# A Nanobody Against a Bet v I Family Protein, Edit by Edit

I want to begin with a single lysine. It sits on a helix of our target, a Bet v I/Major latex protein domain-containing protein from Pentapetalae, and much of the binder gathers around it. The family takes its name from the major birch pollen allergen.

What you will hear are computed structures and predicted outcomes; nothing here was measured in an assay.

The target sequence: MGVFTYETEVVTKIPAAKLFNAVILDGDTLLPKIIPQAIKNVELIEGDGGPGSIKKITFGEGYQFKYVKHKVEAVDKENLSYSYSVIEGDALMNNALEKIVYETKVSPSPSGVGSICKSTSKYYTIGEFEIKEEQIKAGKDKSSALYKAIEAYLLANPDAY

The binder was a nanobody, and this was its starting sequence: QVQLVESGGGLVQAGGSLRLSCAASGRLFDNNVMGWFRQAPGKEREFVAVVVLSNGRTDYAHSVKGRFTISRDNAKNTVYLQMNSLKPEDTAVYYCAVDKFPFNPYFYDYWGQGTQVTVSS

Predicted complex (target, then binder):
């Protein structure tokens, strides 16, 4: 039993509150719009979207995972932070993982323009589970690319959010 | 870090067959996924077939099921796409891709340059 952890940091030109509203509070609508080939649908299956809520994410064709279920752990609109866990689905690697917990904090950039999105990923291991450093780098690059796509959308649609 | 080189494309008559190869150089891991995608002129790139490197699980786009078979040779870091009963609508540039971090299933991480497949009537 153990916990494997890594952190990601992405800088955007989007103000912190706007980024949080778009990605975290309206992410269920936004993400299928930004990457429809990967995320087909996000469905709230229990709760109202706050802590304790369960969401089901259905992935597109060609992805290893068919679906996952997320449990919302915390939503802090004042401090622009959000936490959820993957509690069911193929991402748990045939029970090698108990759960995966993601924690995200959005902050204004020190420059006064844009924002910084910091995320922590925690993999709670039951059995043998290993992620190599090269794979972590790929994961970080994917996260940066996703936020760049979100940034481009929000800049092209300034009245959204 | 991973380079993908496709080969085996070409011109074939409808009803014919082609076998594509995708050789990977660089390090791959058991939980990586390799796939084939294609893009016809003026269309979006679309999924064709996928194989999970650890256990050989495969999946296919509906339009190619029963006609195309993806396979892998982990010792050679190579995946293949056997394309049978080809139709003119299969004409496209075929790309090989690797997803090295499936926990972030947003994009595939590495892509080949593509190989042209042209199916004439």
């Amino acid at each position: 039993m153990g916990v494997f952890t890594y952190e990601t940091e992405v800088v955007t030109k989007i103000p912190a509150a706007k980024l949080f509203n778009a990605v975290i509070l309206d992410g269920d609508t936004l993400l299928p719009k930004i990457i429809p080939q990967a995320i087909k649908n996000v469905e709230l299956i229990e709760g109202d979207g706050g802590p304790g809520s369960i969401k089901k994410i259905t992935f597109g064709e060609g992805y290893q995972f068919k679906y996952v279920k997320h449990k919302v752990e915390a939503v802090d609109k004042e401090n622009l932070s959000y936490s959820y866990s993957v509690i069911e689905g193929d991402a748990l690697m045939n029970n090698a993982l108990e759960k995966i917990v993601y924690e995200t904090k959005v902050s204004p950039s020190p420059s006064g323009v844009g924002s910084i999105c910091k995320s922590t990923s925690k993999y709670y291991t039951i059995g043998e589970f290993e992620i190599k450093e090269e794979q972590i780098k790929a994961g970080k690059d994917k996260s940066s690319a996703l936020y760049k796509a979100i940034e481009a959308y929000l800049l092209a649609n300034p009245d959204a959010y | 870090q991973v380079q993908l080189v496709e080969s085996g494309g070409g011109l074939v008559q409808a009803g014919g067959s082609l076998r594509l190869s995708c050789a990977a150089s660089g390090r791959l891991f058991d939980n990586n996924v390799m796939g084939w995608f294609r893009q016809a002129p003026g269309k979006e790139r679309e999924f064709v077939a996928v194989v999970v490197l650890s256990n050989g699980r495969t999946d296919y786009a509906h339009s190619v099921k029963g006609r195309f078979t993806i396979s892998r040779d982990n010792a050679k870091n190579t995946v293949y796409l056997q394309m049978n009963s080809l139709k003119p609508e299969d004409t496209a540039v075929y790309y090989c891709a690797v997803d090295k971090f499936p926990f972030n299933p947003y994009f595939y991480d590495y892509w080949g340059q593509g190989t042209q497949v042209t199916v004439s009537s």

Residues are numbered sequentially along each chain, so the nanobody numbers follow no antibody scheme.

The lysine is K142 of the target. In the starting model, binder D99 and D109 both formed salt bridges with it, and binder N104, Y106 and F107 touched it too. All five lie in or beside the long CDR3 loop. Nearby, binder F103 filled a greasy pocket lined by target F65, A91, M93, I100, Y123, F129 and I131. From CDR1, binder F29 and N31 reached the target's E134 and Q135. Keep asking whether each new side chain suits its neighbors.

## N31->K / P102->V / F107->L

This candidate changed N31 in CDR1 and P102 and F107 in CDR3. Together the edits were predicted to be strongly damaging, so the starting design stayed in place. N31 had hydrogen-bonded to target Q135, P102 had rested on Q64 and F65, and F107 had lain against I35, A145 and L146. The model gave no dependable placement for the new side chains. Leucine lacks phenylalanine's aromatic ring, which may have weakened that last contact, but the three edits can't be separated.

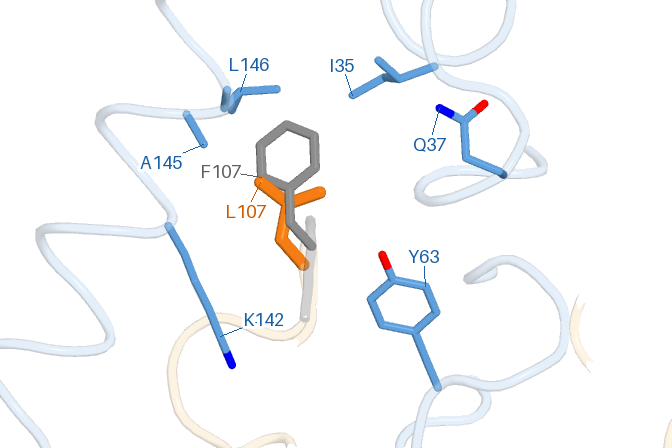
Close-up of F107->L, with the old side chain in gray, the new one in orange, and target residues including I35, K142, A145 and L146 in blue. Here and below, any dashes link polar atoms that lie close in one sampled model; a bond that most other predictions lack is treated as absent in the text.

## N31->Y / F103->L

Here one edit fell in CDR1 and the other at the tip of CDR3. Predicted affinity was much lower, and the starting design was kept. F103 had filled the pocket formed by target A91, M93, Y123, I131 and their neighbors, while N31 had bonded to Q135. No trustworthy bound arrangement emerged. Leucine is smaller and not aromatic, so it probably filled the pocket less well, though N31->Y may share the blame.

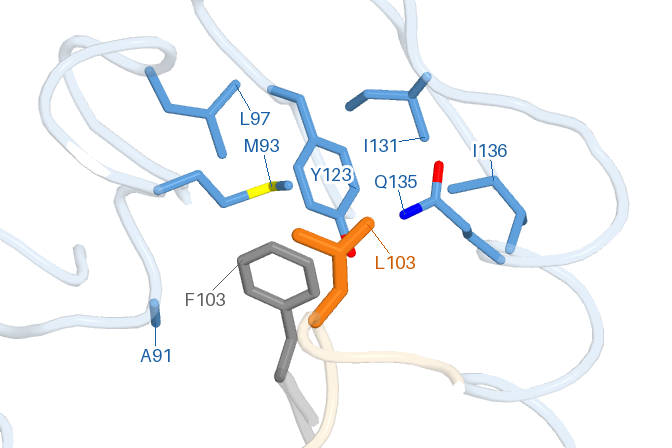
Close-up of F103->L, with target residues including A91, M93, Y123 and I131.

## F103->W / N104->F

These two edits were neighbors in CDR3. The pair was computed to be highly favorable and became the best design so far. W103 kept most of the pocket contacts, giving up I100, and its side chain gained a hydrogen bond to the backbone of target A91. F104 gave up N104's hydrogen bonds to G139, K142 and S143, and lay against K142, S143 and L146 instead. Elsewhere, binder R27 now paired with target E134, and R57 with D90. The larger aromatic surface plausibly helped, but the edits came together and the credit stays shared.

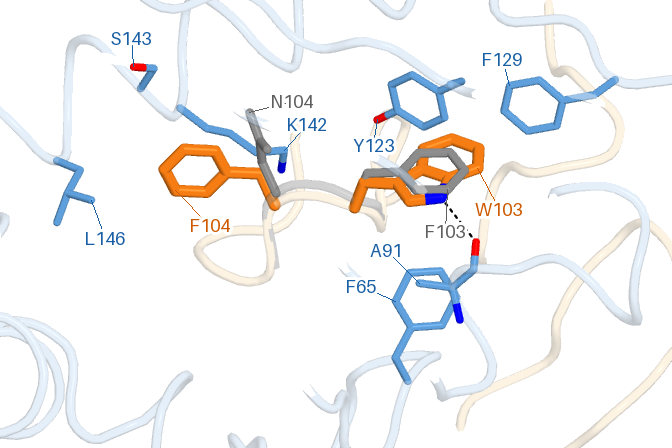
Close-up of F103->W and N104->F, with target residues including F65, A91, K142, S143 and L146.

## P102->I / P105->A / Y108->F

All three of these edits were in CDR3. The candidate was predicted to bind much worse than the best design so far, which was retained. P102 had touched target Q64 and F65, P105 had sat against F59 and Y63, and the side chain of Y108 had bonded to the backbone of G62. The model did not settle on a reliable replacement for any of these contacts. Phenylalanine has no hydroxyl, so the bond to G62 could not be kept; that is one likely cost among three edits.

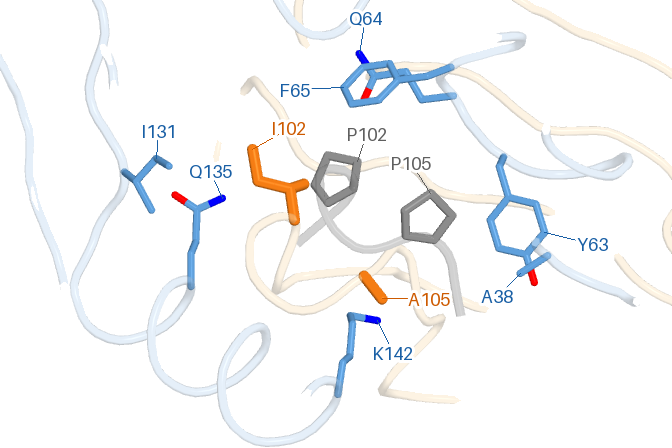
Close-up of P102->I and P105->A, with the variant laid onto the earlier design's pose and target residues including Y63, Q64 and F65.

## D99->A / Y106->M / Y108->H

This set also fell entirely within CDR3. It was computed to be strongly unfavorable, and none of it was carried forward. D99 had formed a salt bridge with our lysine, K142. Y106 had lain against target I35, K142, A145 and L146, and Y108 had again held G62. The new side chains had no credible modelled position. Alanine carries no charge to answer the lysine, which probably hurt, although the other two edits could have done as much.

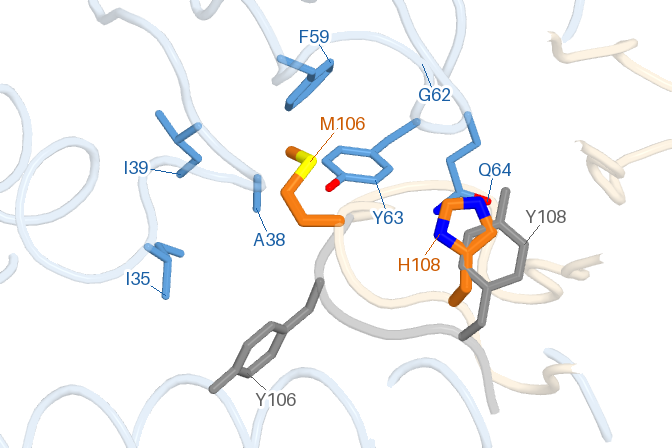
Close-up of Y106->M and Y108->H, with target residues including I35, G62, Y63 and Q64.

## R27->G / F101->Y / P105->V

One edit was in CDR1 and two were in CDR3. Together they were predicted to be highly deleterious, and the best design so far did not change. R27 had paired with target E134, F101 had nestled among Y6, I131, Q135, A138 and G139, and P105 had covered F59 and Y63. The prediction offered no firm picture of the variant. Glycine removes the positive charge facing E134, a plausible loss, but nothing here isolates it.

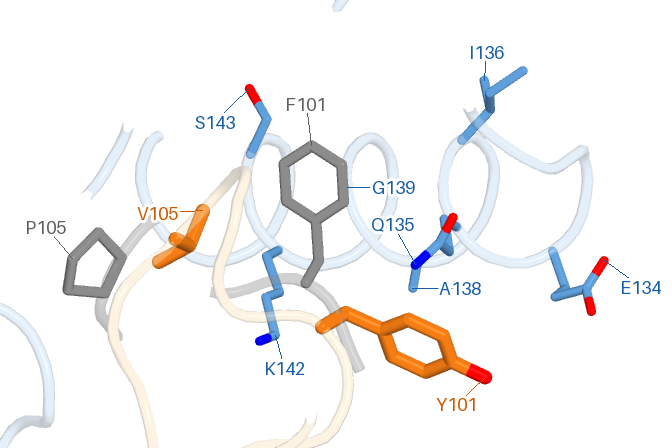
Close-up of F101->Y and P105->V, with target residues including E134, Q135, A138 and G139.

## F29->Y

A single edit in CDR1 came next. It was predicted to be neutral, and it was not adopted at this point. Y29 still touched target K132 and Q135, and it exchanged its contact with E134 for a hydrogen bond. Around it, binder K100 took up a salt bridge with E134 while R27 let go of its own. One charged pairing replacing another may explain why the balance hardly moved.

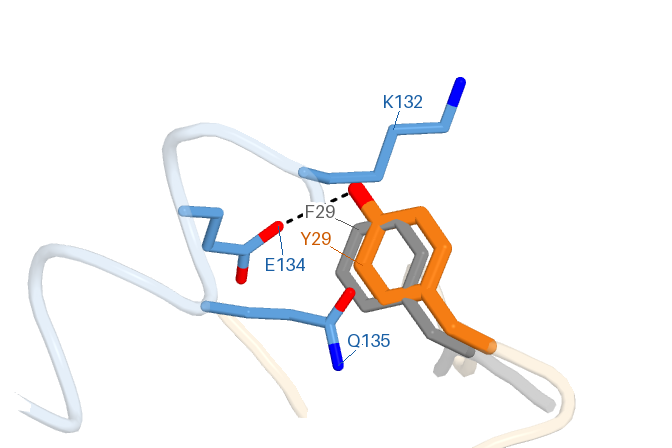
Close-up of F29->Y, with target residues K132, E134 and Q135.

## V33->Y / P105->S

This candidate paired a CDR1 edit with one in CDR3. Predicted affinity was much lower, and the previous design stood. This time there was a model to inspect. Y33 touched target Q64 and F65, where V33 had touched Q64 alone. S105, however, left F59 and Y63 and turned up against K142. Binder Y106 also lost its backbone hydrogen bond to Y63. Serine is small and polar, a poor match for two aromatic neighbors, though the larger Y33 may have contributed.

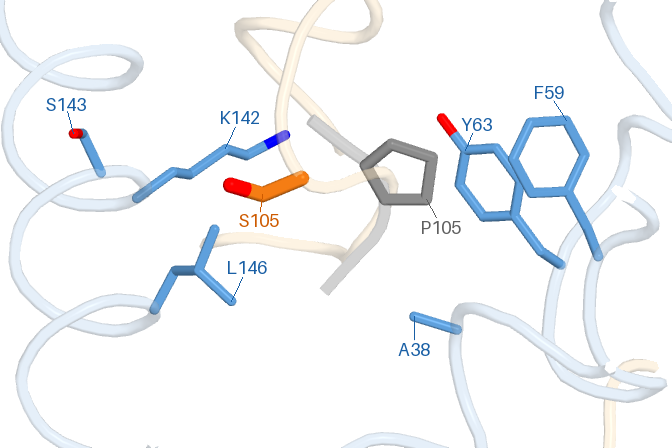
Close-up of P105->S, with target residues including F59, Y63 and K142.

## N31->R

Here CDR1 received one edit on its own. It was predicted to be strongly damaging and was dropped. The side chain of N31 had bonded to the backbone of target E130 and to Q135. R31 made neither bond and lay against M93. Binder R27 and R57 lost their salt bridges with E134 and D90, although K100 gained one with E134. The longer, charged arginine seems to have been a poor substitute for the compact asparagine, and here no other edit can be blamed.

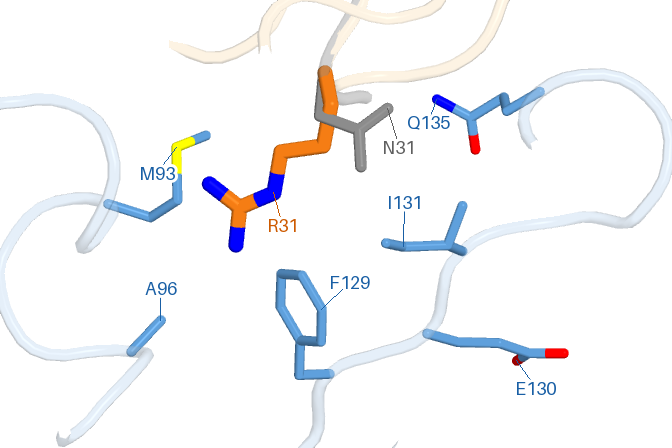
Close-up of N31->R, with target residues including M93, E130 and Q135.

## F29->Y / V52->F / K100->L

This candidate touched all three CDR loops. It was predicted to be beneficial by a clear margin, and all three edits were carried forward. F52 reached target Y63 as well as Q64. L100 kept its backbone hydrogen bond to Q135 and added contact with A138. Y29 stayed against K132 and Q135. Since F29->Y alone had made almost no difference, the added greasy contact at positions 52 and 100 is the likelier source, but the two were never separated.

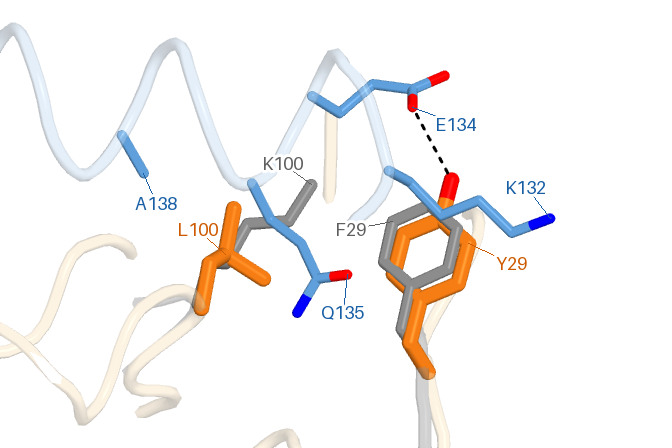
Close-up of F29->Y and K100->L, with target residues K132, E134, Q135 and A138.

## F52->P / L100->V / F104->Y

The next edits revisited positions that had already changed. As a set they were predicted to be tolerated, with no real difference, and the best design so far was kept. P52 lost target Y63 but held Q64. V100 kept its backbone bond to Q135 and its contact with A138. Y104 touched the same K142, S143 and L146 as before. Those largely preserved contacts fit the flat result, though small gains and losses could be canceling out.

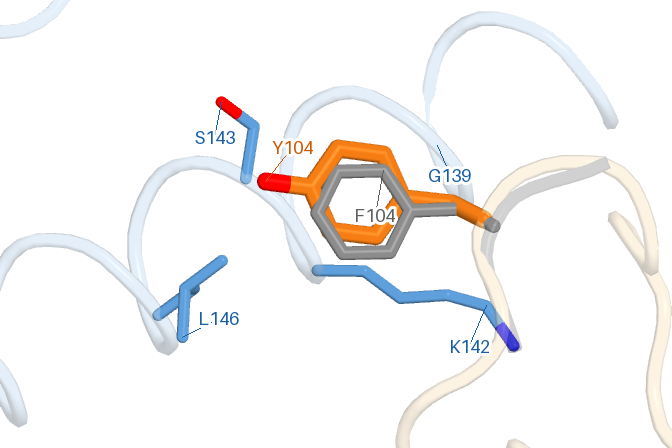
Close-up of F104->Y, with target residues G139, K142, S143 and L146.

## D99->Q / F101->M / F104->N

Three CDR3 positions changed at once. The result was computed to be highly unfavorable, and the design in hand remained the reference. D99 had paired with K142, F101 had touched target Y6, I131, Q135, A138 and G139, and F104 had rested on K142, S143 and L146. No convincing bound model came back. Glutamine is polar but uncharged, so it could not replace the salt bridge; how much that mattered beside the other edits is unknown.

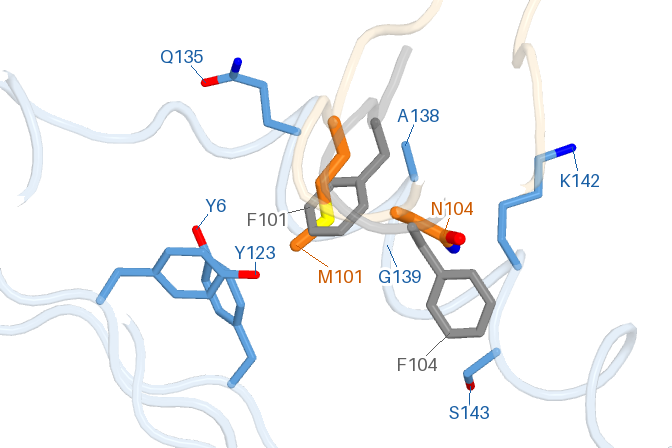
Close-up of F101->M and F104->N, with target residues including Y6, Q135, A138, K142 and S143.

## P102->Y

This was a lone edit in CDR3. The candidate was predicted to bind much worse and was set aside. The new tyrosine kept target F65 and reached M93, but lost Q64. The side chain of binder R57 also lost its bond to the backbone of Q64, and Y106 moved off K142. Tyrosine is much bulkier than proline, and the neighboring contacts probably paid for the extra size.

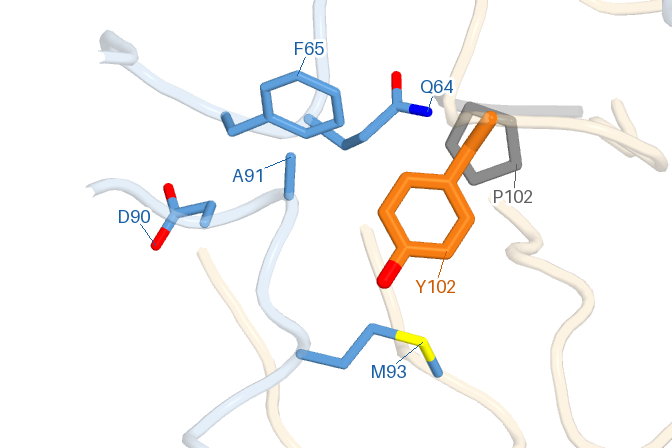
Close-up of P102->Y, with target residues Q64, F65, D90, A91 and M93.

## Y29->F / F101->L / F104->W

One CDR1 edit joined two in CDR3. Predicted affinity was far lower, and nothing was carried forward. W104 matched F104's contacts, and F29 touched target K132, E134 and Q135. L101 kept Q135 and gained K142, but lost Y6, I131, A138 and G139. Binder W103 also gave up its bond to the backbone of A91 for one to Y123. The loss of an aromatic ring at 101 is a reasonable suspect, not a proven one.

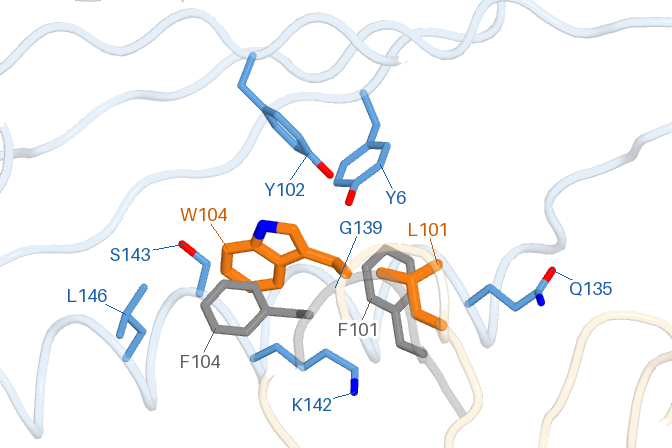
Close-up of F101->L and F104->W, with target residues including Y6, Q135, G139, K142 and L146.

## V33->S

A single CDR1 residue was edited here. The change was predicted to be advantageous by a clear margin, and it became part of the best design so far. V33 had merely touched target Q64; S33 hydrogen-bonded to it. The backbone of binder N31 also bonded to Q64, while R57 lost its bond to that residue's backbone. A small polar side chain appears to suit a polar glutamine better than valine does.

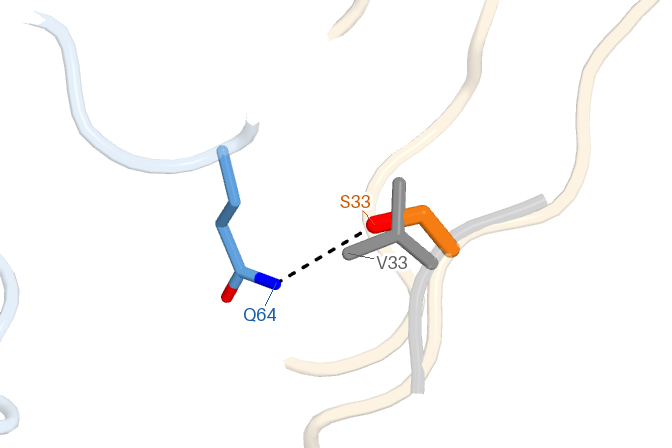
Close-up of V33->S, with target residue Q64.

## W103->F / F107->P

Both edits were in CDR3. They were predicted to be strongly deleterious together, and the design carrying V33->S was kept. F103 regained target I100 but lost the bond to the backbone of A91. P107 preserved its predecessor's listed contacts with K142 and A145. Binder Y106 lost both its backbone bond to Y63 and its contact with K142. Phenylalanine cannot hydrogen-bond through its side chain as tryptophan can, which may account for part of the drop.

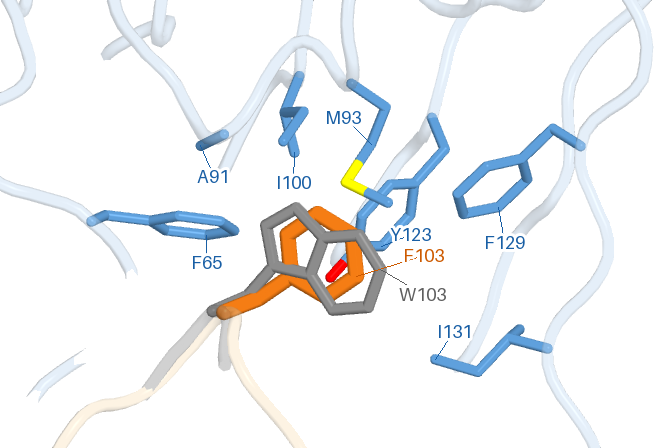
Close-up of W103->F, with target residues including F65, A91, M93, I100 and Y123.

## The design that came out ahead

The overall best was the design completed by V33->S. It differed from the start by F29->Y, V33->S, V52->F, K100->L, F103->W and N104->F, and its predicted affinity was far higher.

Its sequence: QVQLVESGGGLVQAGGSLRLSCAASGRLYDNNSMGWFRQAPGKEREFVAVVFLSNGRTDYAHSVKGRFTISRDNAKNTVYLQMNSLKPEDTAVYYCAVDLFPWFPYFYDYWGQGTQVTVSS

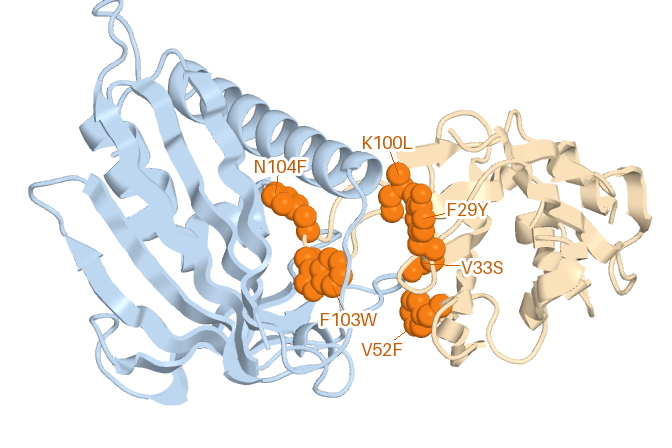
The whole final complex, with the target in pale blue, the binder in pale orange, and the side chains that differ from the start as orange spheres.

## What this target wants from a binder

The predictions favored a CDR3 rich in aromatics. Position 103 wanted a large ring for the pocket around target A91, M93 and Y123, and tryptophan was in every improved design. At 104, phenylalanine served well against K142, S143 and L146, and tyrosine appeared tolerated. F101 is best left alone: tyrosine, methionine and leucine all appeared in losing sets, though never by themselves.

Around K142, the safer choice is to keep the acid at 99, since both uncharged replacements came in failed combinations. Y106, F107 and Y108 also deserve caution, for the same reason and with the same doubt.

The prolines call for restraint. At 102, tyrosine failed alone, and valine and isoleucine failed in company. At 105, facing target F59 and Y63, every replacement sat in a losing set.

In CDR1, a small polar residue suited position 33, opposite Q64. Asparagine should stay at 31: arginine failed alone, and lysine and tyrosine failed alongside other edits. Position 29 accepted phenylalanine or tyrosine almost equally. Greasy side chains at 52 and 100 came with a predicted gain, but their separate shares remain open.

So the predictions favor filling the pocket, answering the lysine with acid, and meeting the glutamine with something small and polar.